# Side-chain changes in a nanobody against a DUF4170 protein

Target, a DUF4170 domain-containing protein from Pseudomonadota: MSKSTSSPESAPQLLHLVFGGELKTLNGHEFREPDSLDVVGIFPDYPSAYAAWKSAAQRSVDNAMMRYFVVPLHRMLDFSQPTTAAT

Starting nanobody: QVQLVESGGGSVQAGGSLRLSCAASGYTSGIDRLGWFRQAPGKEREGVAALRVLGGSTYYADSVKGRFTVSLDNAKNTVYLQMNSLKPEDTALYYCAAFVPDIEEGFIGPYKIYWGQGTQVTVSA

Backbone model:
Amino acid sequence: MSKSTSSPESAPQLLHLVFGGELKTLNGHEFREPDSLDVVGIFPDYPSAYAAWKSAAQRSVDNAMMRYFVVPLHRMLDFSQPTTAAT
Amino acid sequence: QVQLVESGGGSVQAGGSLRLSCAASGYTSGIDRLGWFRQAPGKEREGVAALRVLGGSTYYADSVKGRFTVSLDNAKNTVYLQMNSLKPEDTALYYCAAFVPDIEEGFIGPYKIYWGQGTQVTVSA
Repeated sequence: MSKSTSSPESAPQLLHLVFGGELKTLNGHEFREPDSLDVVGIFPDYPSAYAAWKSAAQRSVDNAMMRYFVVPLHRMLDFSQPTTAAT
Repeated sequence: QVQLVESGGGSVQAGGSLRLSCAASGYTSGIDRLGWFRQAPGKEREGVAALRVLGGSTYYADSVKGRFTVSLDNAKNTVYLQMNSLKPEDTALYYCAAFVPDIEEGFIGPYKIYWGQGTQVTVSA
């Protein structure tokens, strides 16, 4: 599908990471093979990250242990805010 | 919020069969997976079987493969566990679990897990 559209109107880049893999257990969040995760990509906004997340979930429907996440990387790269104190 | 109600537990002799049911209500459209866990006294709760709502793929613990079958009736929002060829080591309190993704603005995180009250399965030699 073509993505020929006008540029975003000065919107900030809100980077989101999409990744996943096969879980060790049904009720945990540890991966069976953390060295071999499916890093789907980094996306410029949440709507594009959500679409990628949904596609990854659909691609993996035949594996009941596959799980994908969306993480807002832009918040971790926001150097204008002080780091949270260790408390 | 998801409510889960288990039924179908009971006592049976080794080699017998039981069928557990778990009716889900509340925010059921957000459920990604439904599953069954069990816990015997003094042991950790362990996953027994699960079904992924999208696509219907299943998971079974090695100890139950070939004997247990998990299935879903979407019209009734009810998940079943058909337990055949039961053994004394299958004796446990069986719990239904619903797995809902933790979705917040800009974030899709770990599951929120909702648990039923449990239904007892006792298998005598």

The site on the target spans a helical face (Y46, Y50, W53), strands (H16 and M66 to P72) and loops around L26 and from V61 to M65. The binder reaches it mainly through its three variable loops, CDR1 to CDR3. Numbering is sequential along each chain and follows no antibody scheme. All structures and binding effects are computed predictions; none comes from experiment.

## The CDR2 and CDR3 contact surfaces

The first mutant is Y59->K + I103->E. Binder Y59, in CDR2, rests on target L26 and M65, while I103, in CDR3, grazes target Y46. The predicted verdict is improved binding, and both changes are kept. K59 retains only M65, E103 lies loosely by target Y50 and W53, and binder F37 and A50 lose L26. These contacts do not explain the gain.

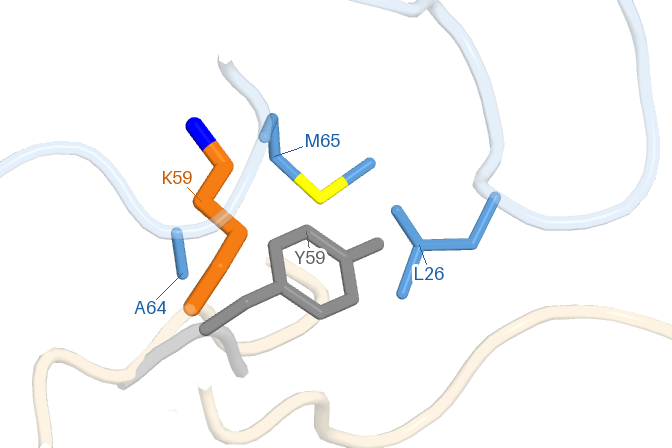
Y59->K near target L26, A64 and M65, with the old side chain gray, the new one orange and target residues blue. Only one of the repeated predictions is pictured each time, with dashes for its possible hydrogen bonds; a bond that most other predictions lack is treated as absent in the text.

In G55->D + T58->P + G106->V, CDR2 residue G55 has no lasting contact, T58 brushes target A64, and CDR3 residue G106 lies near target H16, Y46, V70 and P72. As a result of these changes, predicted affinity falls sharply. No reliable pose emerges. Replacing two glycines and adding a proline may restrict the shapes the loops can take.

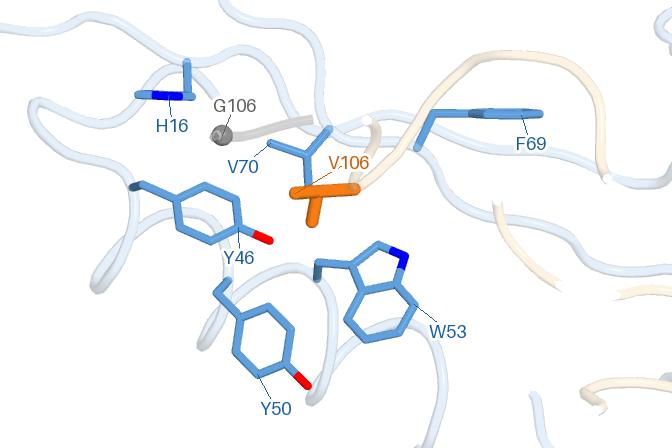
G106->V, overlaid on the earlier design's pose, near target H16, Y46 and V70.

R33->Y + E103->L + Y111->W alters CDR1 and CDR3. Binder R33 touches target L26 and hydrogen-bonds to the backbone of A64 and M66; E103 skims target Y50 and W53; Y111 lies against target R67 and hydrogen-bonds to it. With these changes, the binder is predicted to hold the target far less firmly. Its placement is uncertain, perhaps because the bulkier rings fit poorly around target R67.

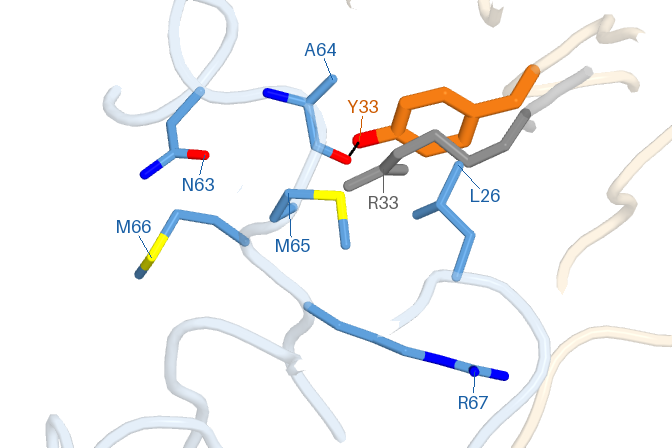
R33->Y near target L26, A64, M66 and R67.

T58->Y + P110->E replaces binder residues that only graze the target, at A64 and at R67 and F69 respectively. Bearing these substitutions, the binder is expected to bind much less strongly. Y58 remains peripheral and E110 meets target H29. The proline may have been shaping CDR3, although its effect is not isolated.

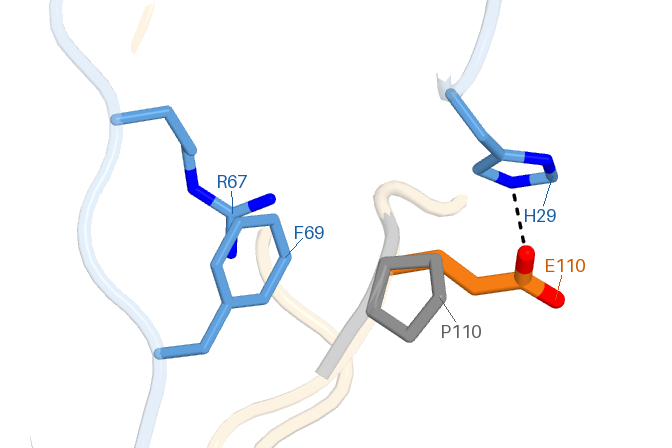
P110->E near target H29, R67 and F69.

## Target R67 and the helical face

E105->Y + Y111->D changes two CDR3 residues: E105, barely in reach of target R75, and Y111, the hydrogen-bonding partner of target R67. Modelled binding benefits from the pair, which joins the best design so far. Y105 settles on target Y46, and D111 forms a salt bridge with R67. Aromatic packing and charge pairing plausibly outweigh the hydrogen bonds that binder R52 loses to target S60 and N63.

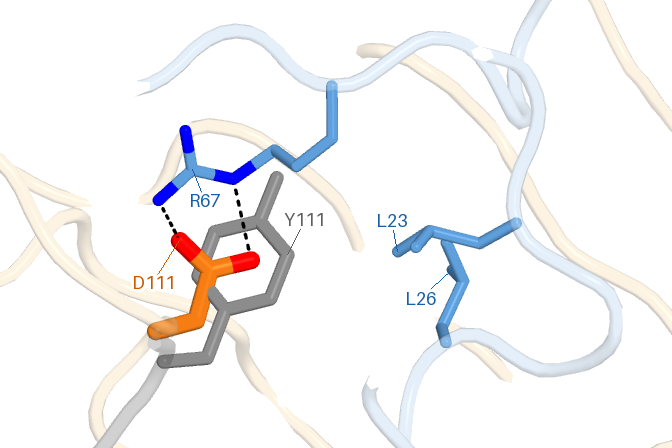
Y111->D near target L23, L26 and R67.

R33->E + E103->V removes the binder arginine that bonds to the target backbone, now close to the like charge of target R67, along with the glutamate beside target Y50 and W53. This mutant is predicted to fall far short of the best design so far. No dependable pose is found. An acid near R67 looks attractive, but it could also repel binder D111.

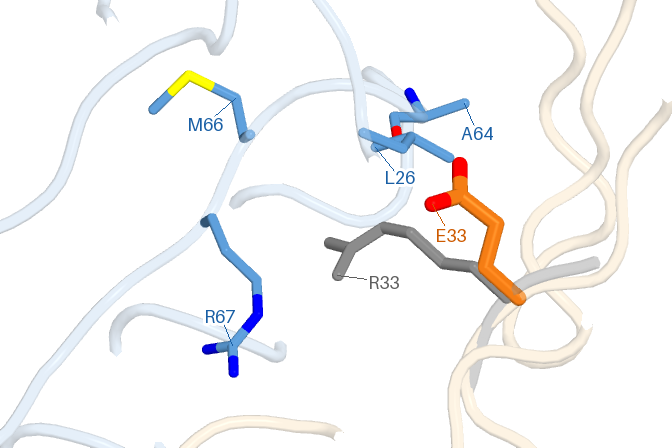
R33->E, overlaid on the earlier design's pose, near target L26, A64, M66 and R67.

In A50->V + I108->F, CDR2 residue A50 touches target L26. CDR3 residue I108 nestles among target Y50, W53 and V70, with a backbone-to-backbone hydrogen bond to V70. The computed verdict is greatly reduced binding. V50 still meets L26 and F108 keeps the backbone bond, but the ring rests on target V71 instead of the original cluster, suggesting a poor fit there.

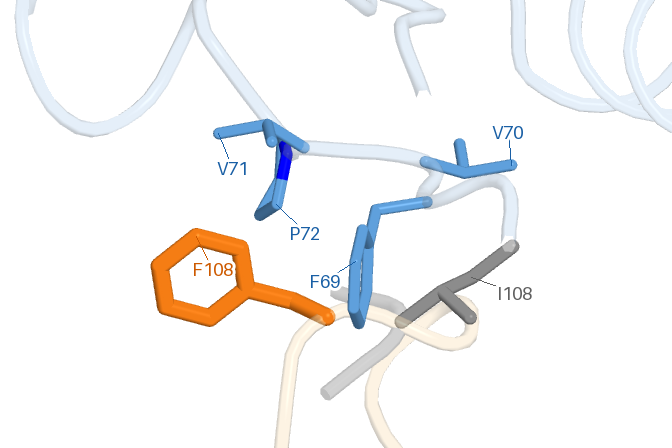
I108->F near target F69, V70, V71 and P72, with the old binder overlaid on the new pose.

G106->L + I108->V enlarges the binder glycine near target H16 and Y46 and shortens the isoleucine against target Y50, W53 and V70. Predicted affinity decreases steeply as a result. V108 keeps the same partners. L106 bonds through its backbone to H16 and lies on Y46, which binder Y105 loses, so the two may compete for space.

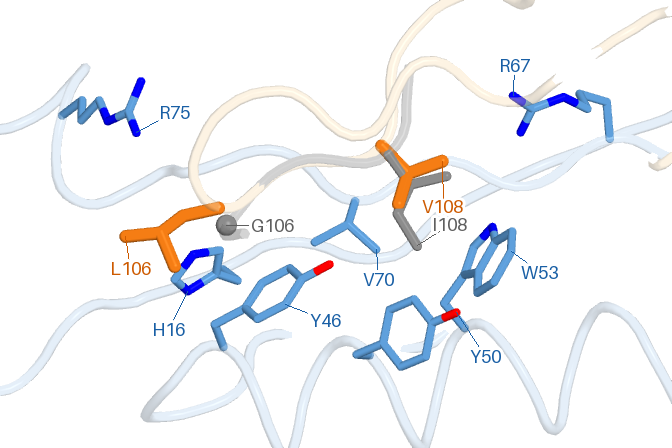
G106->L + I108->V near target H16, Y46, Y50, W53 and V70.

K59->L + G106->H replaces the binder lysine on target M65 and the same glycine. With this pair, the modelled hold on the target is much weaker. L59 preserves the M65 contact, while H106 takes over target Y46 from binder Y105. Binder R52 also leaves target A64. Crowding at position 106 is again a possible cause.

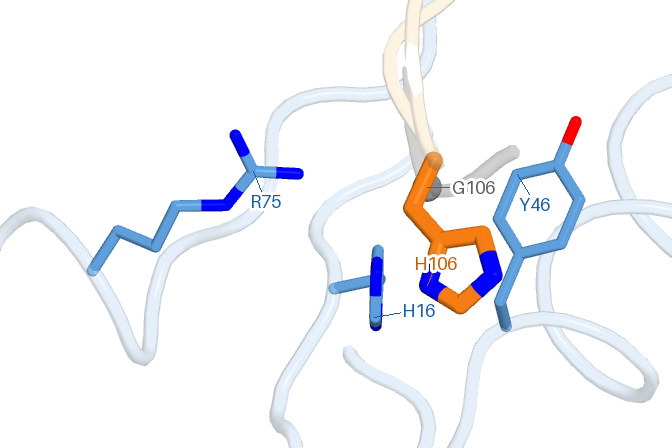
G106->H near target H16, Y46 and R75.

## The V61 loop and the adjoining strand

R33->K + S57->H + P110->L spans all three CDRs. Binder R33 bonds to the backbone of target A64 and M66, S57 bonds to that of V61 and A64 and touches D62, and P110 grazes target R67 and F69. Bearing these substitutions, the binder is predicted to bind far more weakly. It has no trustworthy pose, so the cause is unresolved; keeping a positive charge at 33 is not enough to sustain this combination.

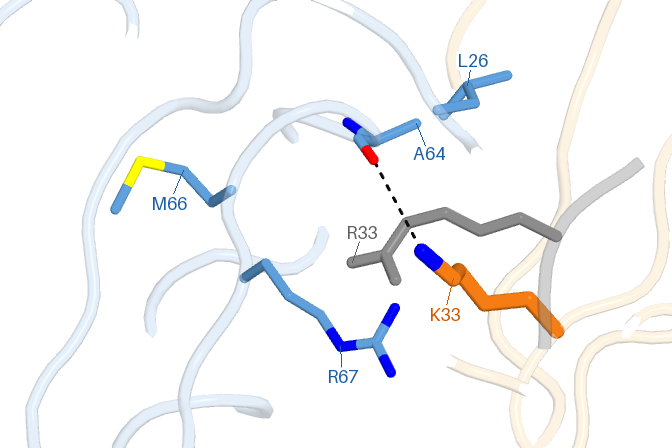
R33->K near target L26, A64, M66 and R67.

S57->K + G109->L alters that serine and a CDR3 glycine whose backbone bonds to target R67. The pair greatly hurts computed binding. L109 keeps its bond, but K57 only rests on target D62, with neither a salt bridge nor the serine's hydrogen bonds. Those losses, and that of binder Y105 on target Y46, may contribute.

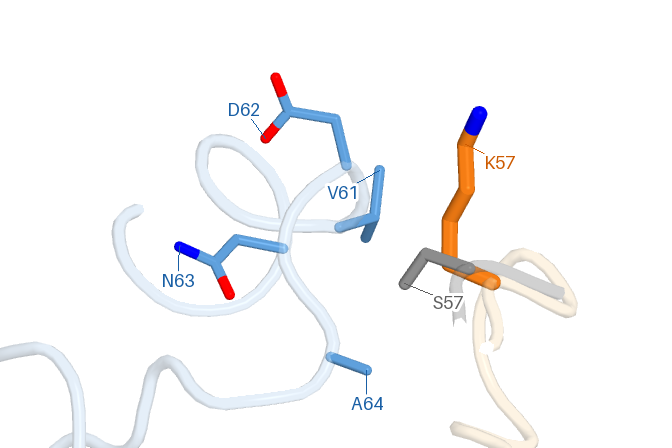
S57->K near target V61, D62, N63 and A64.

D102->E + G106->V changes a CDR3 aspartate barely touching target R67 and the glycine near target H16 and Y46. The mutant is predicted to underperform the best design so far by a wide margin. E102 has no persistent partner. V106 gains a backbone bond to target H16 and contact with R75, but binder Y105 again leaves Y46, consistent with a disturbed loop.

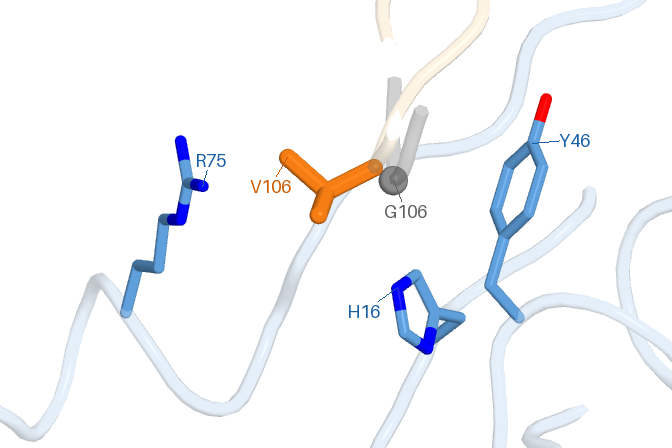
G106->V near target H16, Y46 and R75.

T58->V + I108->R replaces the binder threonine at the edge of target A64 and the isoleucine among target Y50, W53 and V70. The predicted verdict is much reduced binding. R108 keeps those partners and adds F69, while V58 loses contact and binder S57 loses its bond to A64. Placing a charge in a largely nonpolar cluster probably costs more than the added contact returns.

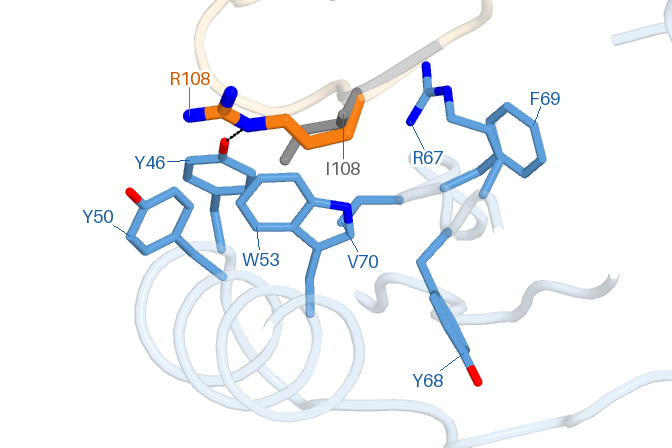
I108->R near target Y50, W53, F69 and V70.

In S57->P + F107->W, binder S57 bonds to the backbone of target V61 and A64, and CDR3 residue F107 lies on target P72. As a result of the changes, expected affinity drops heavily. W107 still covers P72, but P57 disengages. Proline cannot donate a hydrogen bond, which makes it the likelier cause.

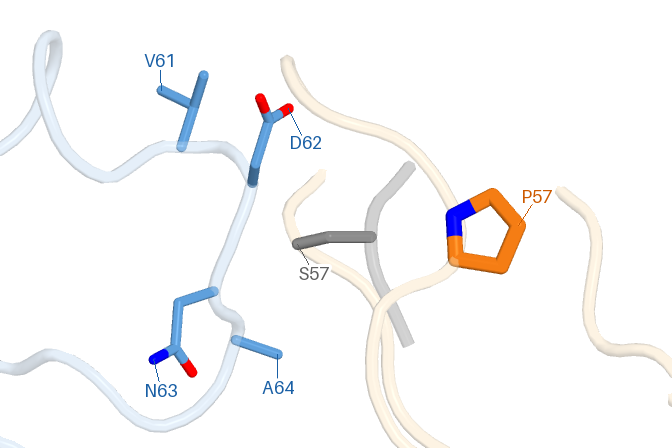
S57->P near target V61, D62, N63 and A64.

I108->M + G109->Y changes the adjacent binder residues whose backbones bond to target V70 and R67. With both replaced, the binder is modelled to hold the target far less firmly. No convincing pose results. A flexible methionine beside a large ring may keep this stretch from seating against the target strand.

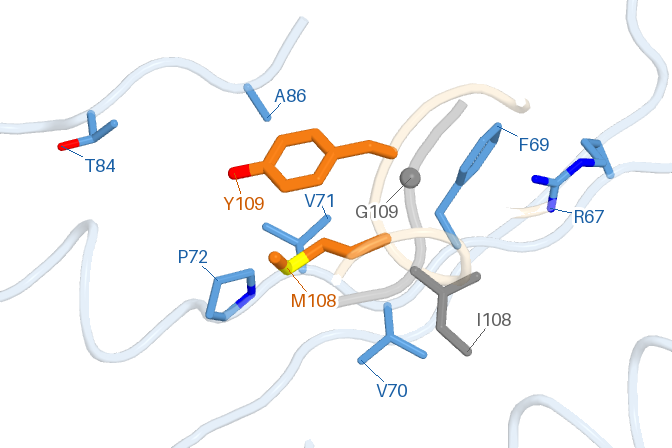
I108->M + G109->Y, overlaid on the earlier design's pose, near target R67, F69, V70 and P72.

## Target L26 and the rim of the site

R33->M + K59->Y + F99->L involves binder R33, which touches target L26 and bonds to the backbone of A64 and M66 near R67; K59, on target M65; and CDR3 residue F99, on target L26 and N27. Bearing these substitutions, the binder is predicted to bind more strongly, and all three are carried forward.

M33, L99, the restored Y59 and framework residue F37 all now contact target L26. The arginine's hydrogen bonds disappear, but so does its like charge beside target R67, which gains a salt bridge with binder D32. Nonpolar packing and relieved repulsion are plausible reasons, though no single change can be credited.

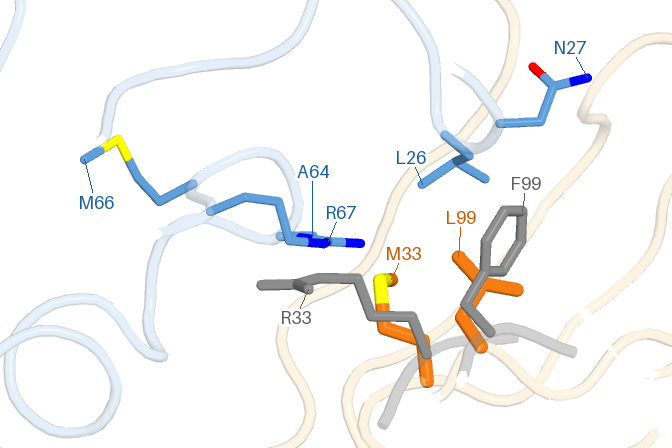
R33->M + F99->L near target L26, N27, A64, M66 and R67.

L54->R + G106->P replaces a CDR2 leucine grazing target V61 and the glycine near target H16, Y46 and P72. In the prediction, the pair hurts binding severely. R54 rests on V61 and P106 on target P72 and R75, while binder R52 loses its bond to the V61 backbone. Proline may impose an unsuitable shape where glycine leaves CDR3 free.

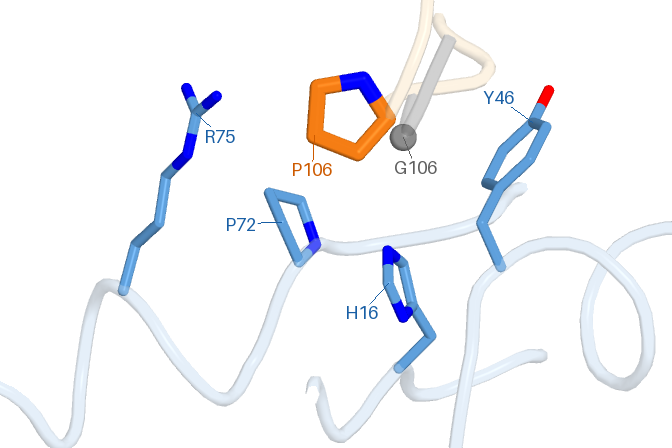
G106->P near target H16, Y46, P72 and R75.

In T58->M + P110->L, binder T58 brushes target A64, and P110 now lies against target H29 and F69. The mutant's predicted binding falls well below that of the best design so far. Both new residues keep the same partners, and binder R52 trades a backbone bond at target V61 for one at A64. The contacts offer little explanation; lost proline rigidity is one possibility.

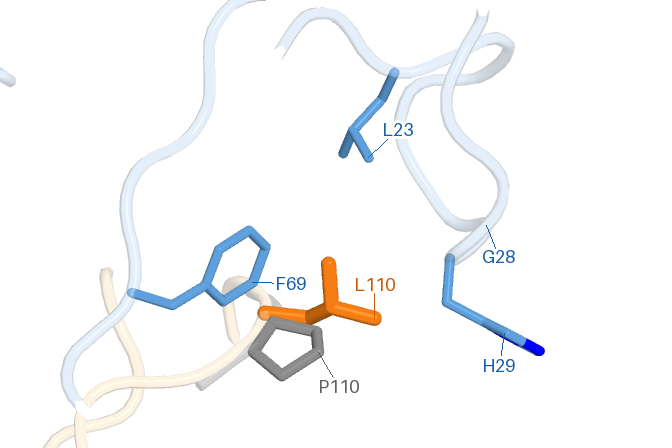
P110->L near target L23, G28, H29 and F69.

Y59->D + G106->D + I113->V changes the binder tyrosine on target L26 and M65, the glycine near target H16 and Y46, and a CDR3 isoleucine on target N27. The computed verdict is sharply reduced binding. V113 keeps N27, and D106 gains hydrogen bonds to target H16 and H74 and a salt bridge with R75. However, D59 loses contact, binder M33 leaves L26 and Y105 leaves Y46. The new polar bonds apparently cannot make up for the lost packing.

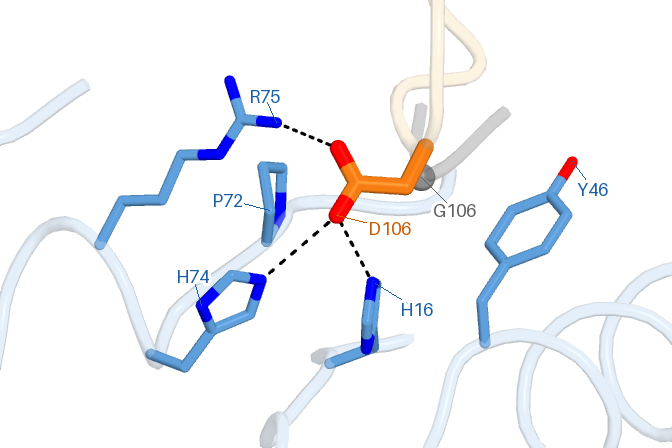
G106->D near target H16, Y46, P72, H74 and R75.

## What the target wants from a binder

The best design overall carries R33->M + F99->L + I103->E + E105->Y + Y111->D, with Y59 back as it began. Its modelled interface is confident, and it is predicted to bind far better than the start.

Final sequence: QVQLVESGGGSVQAGGSLRLSCAASGYTSGIDMLGWFRQAPGKEREGVAALRVLGGSTYYADSVKGRFTVSLDNAKNTVYLQMNSLKPEDTALYYCAALVPDEEYGFIGPDKIYWGQGTQVTVSA

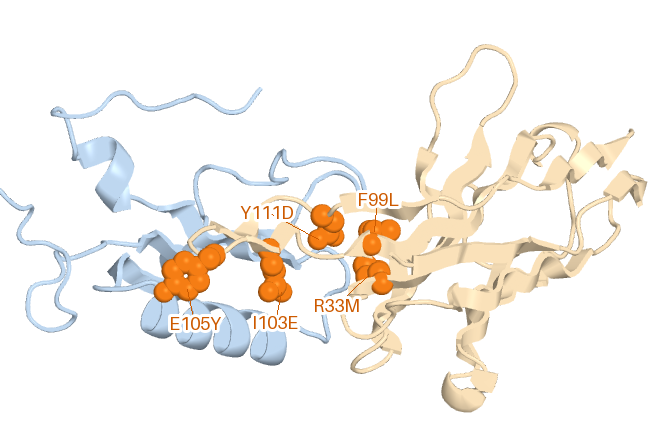
The whole final complex, with the target pale blue, the binder pale orange and side chains that differ from the start as orange spheres.

The predictions favor nonpolar and aromatic side chains around target L26, supplied by binder M33, F37, Y59 and L99, and acids at binder positions 32 and 111 to pair with target R67. On the helical face, they favor Y105 against target Y46 and isoleucine at 108 among target Y50, W53 and V70, with its backbone bonded to V70. Binder F107 covers target P72, while R52 and the small, polar S57 hydrogen-bond to the backbone of the target's V61 loop.

The predictions disfavor replacing binder G106, G109 or P110, which probably shape CDR3, or substituting S57, T58 or I108. They also disfavor the mutants with tyrosine, glutamate or lysine at 33 and aspartate at 59. Because every mutant combines changes, these preferences remain inferences. Added contacts are a poor guide on their own: at position 106 they repeatedly accompany weaker predicted binding, usually with the loss of binder Y105 from target Y46.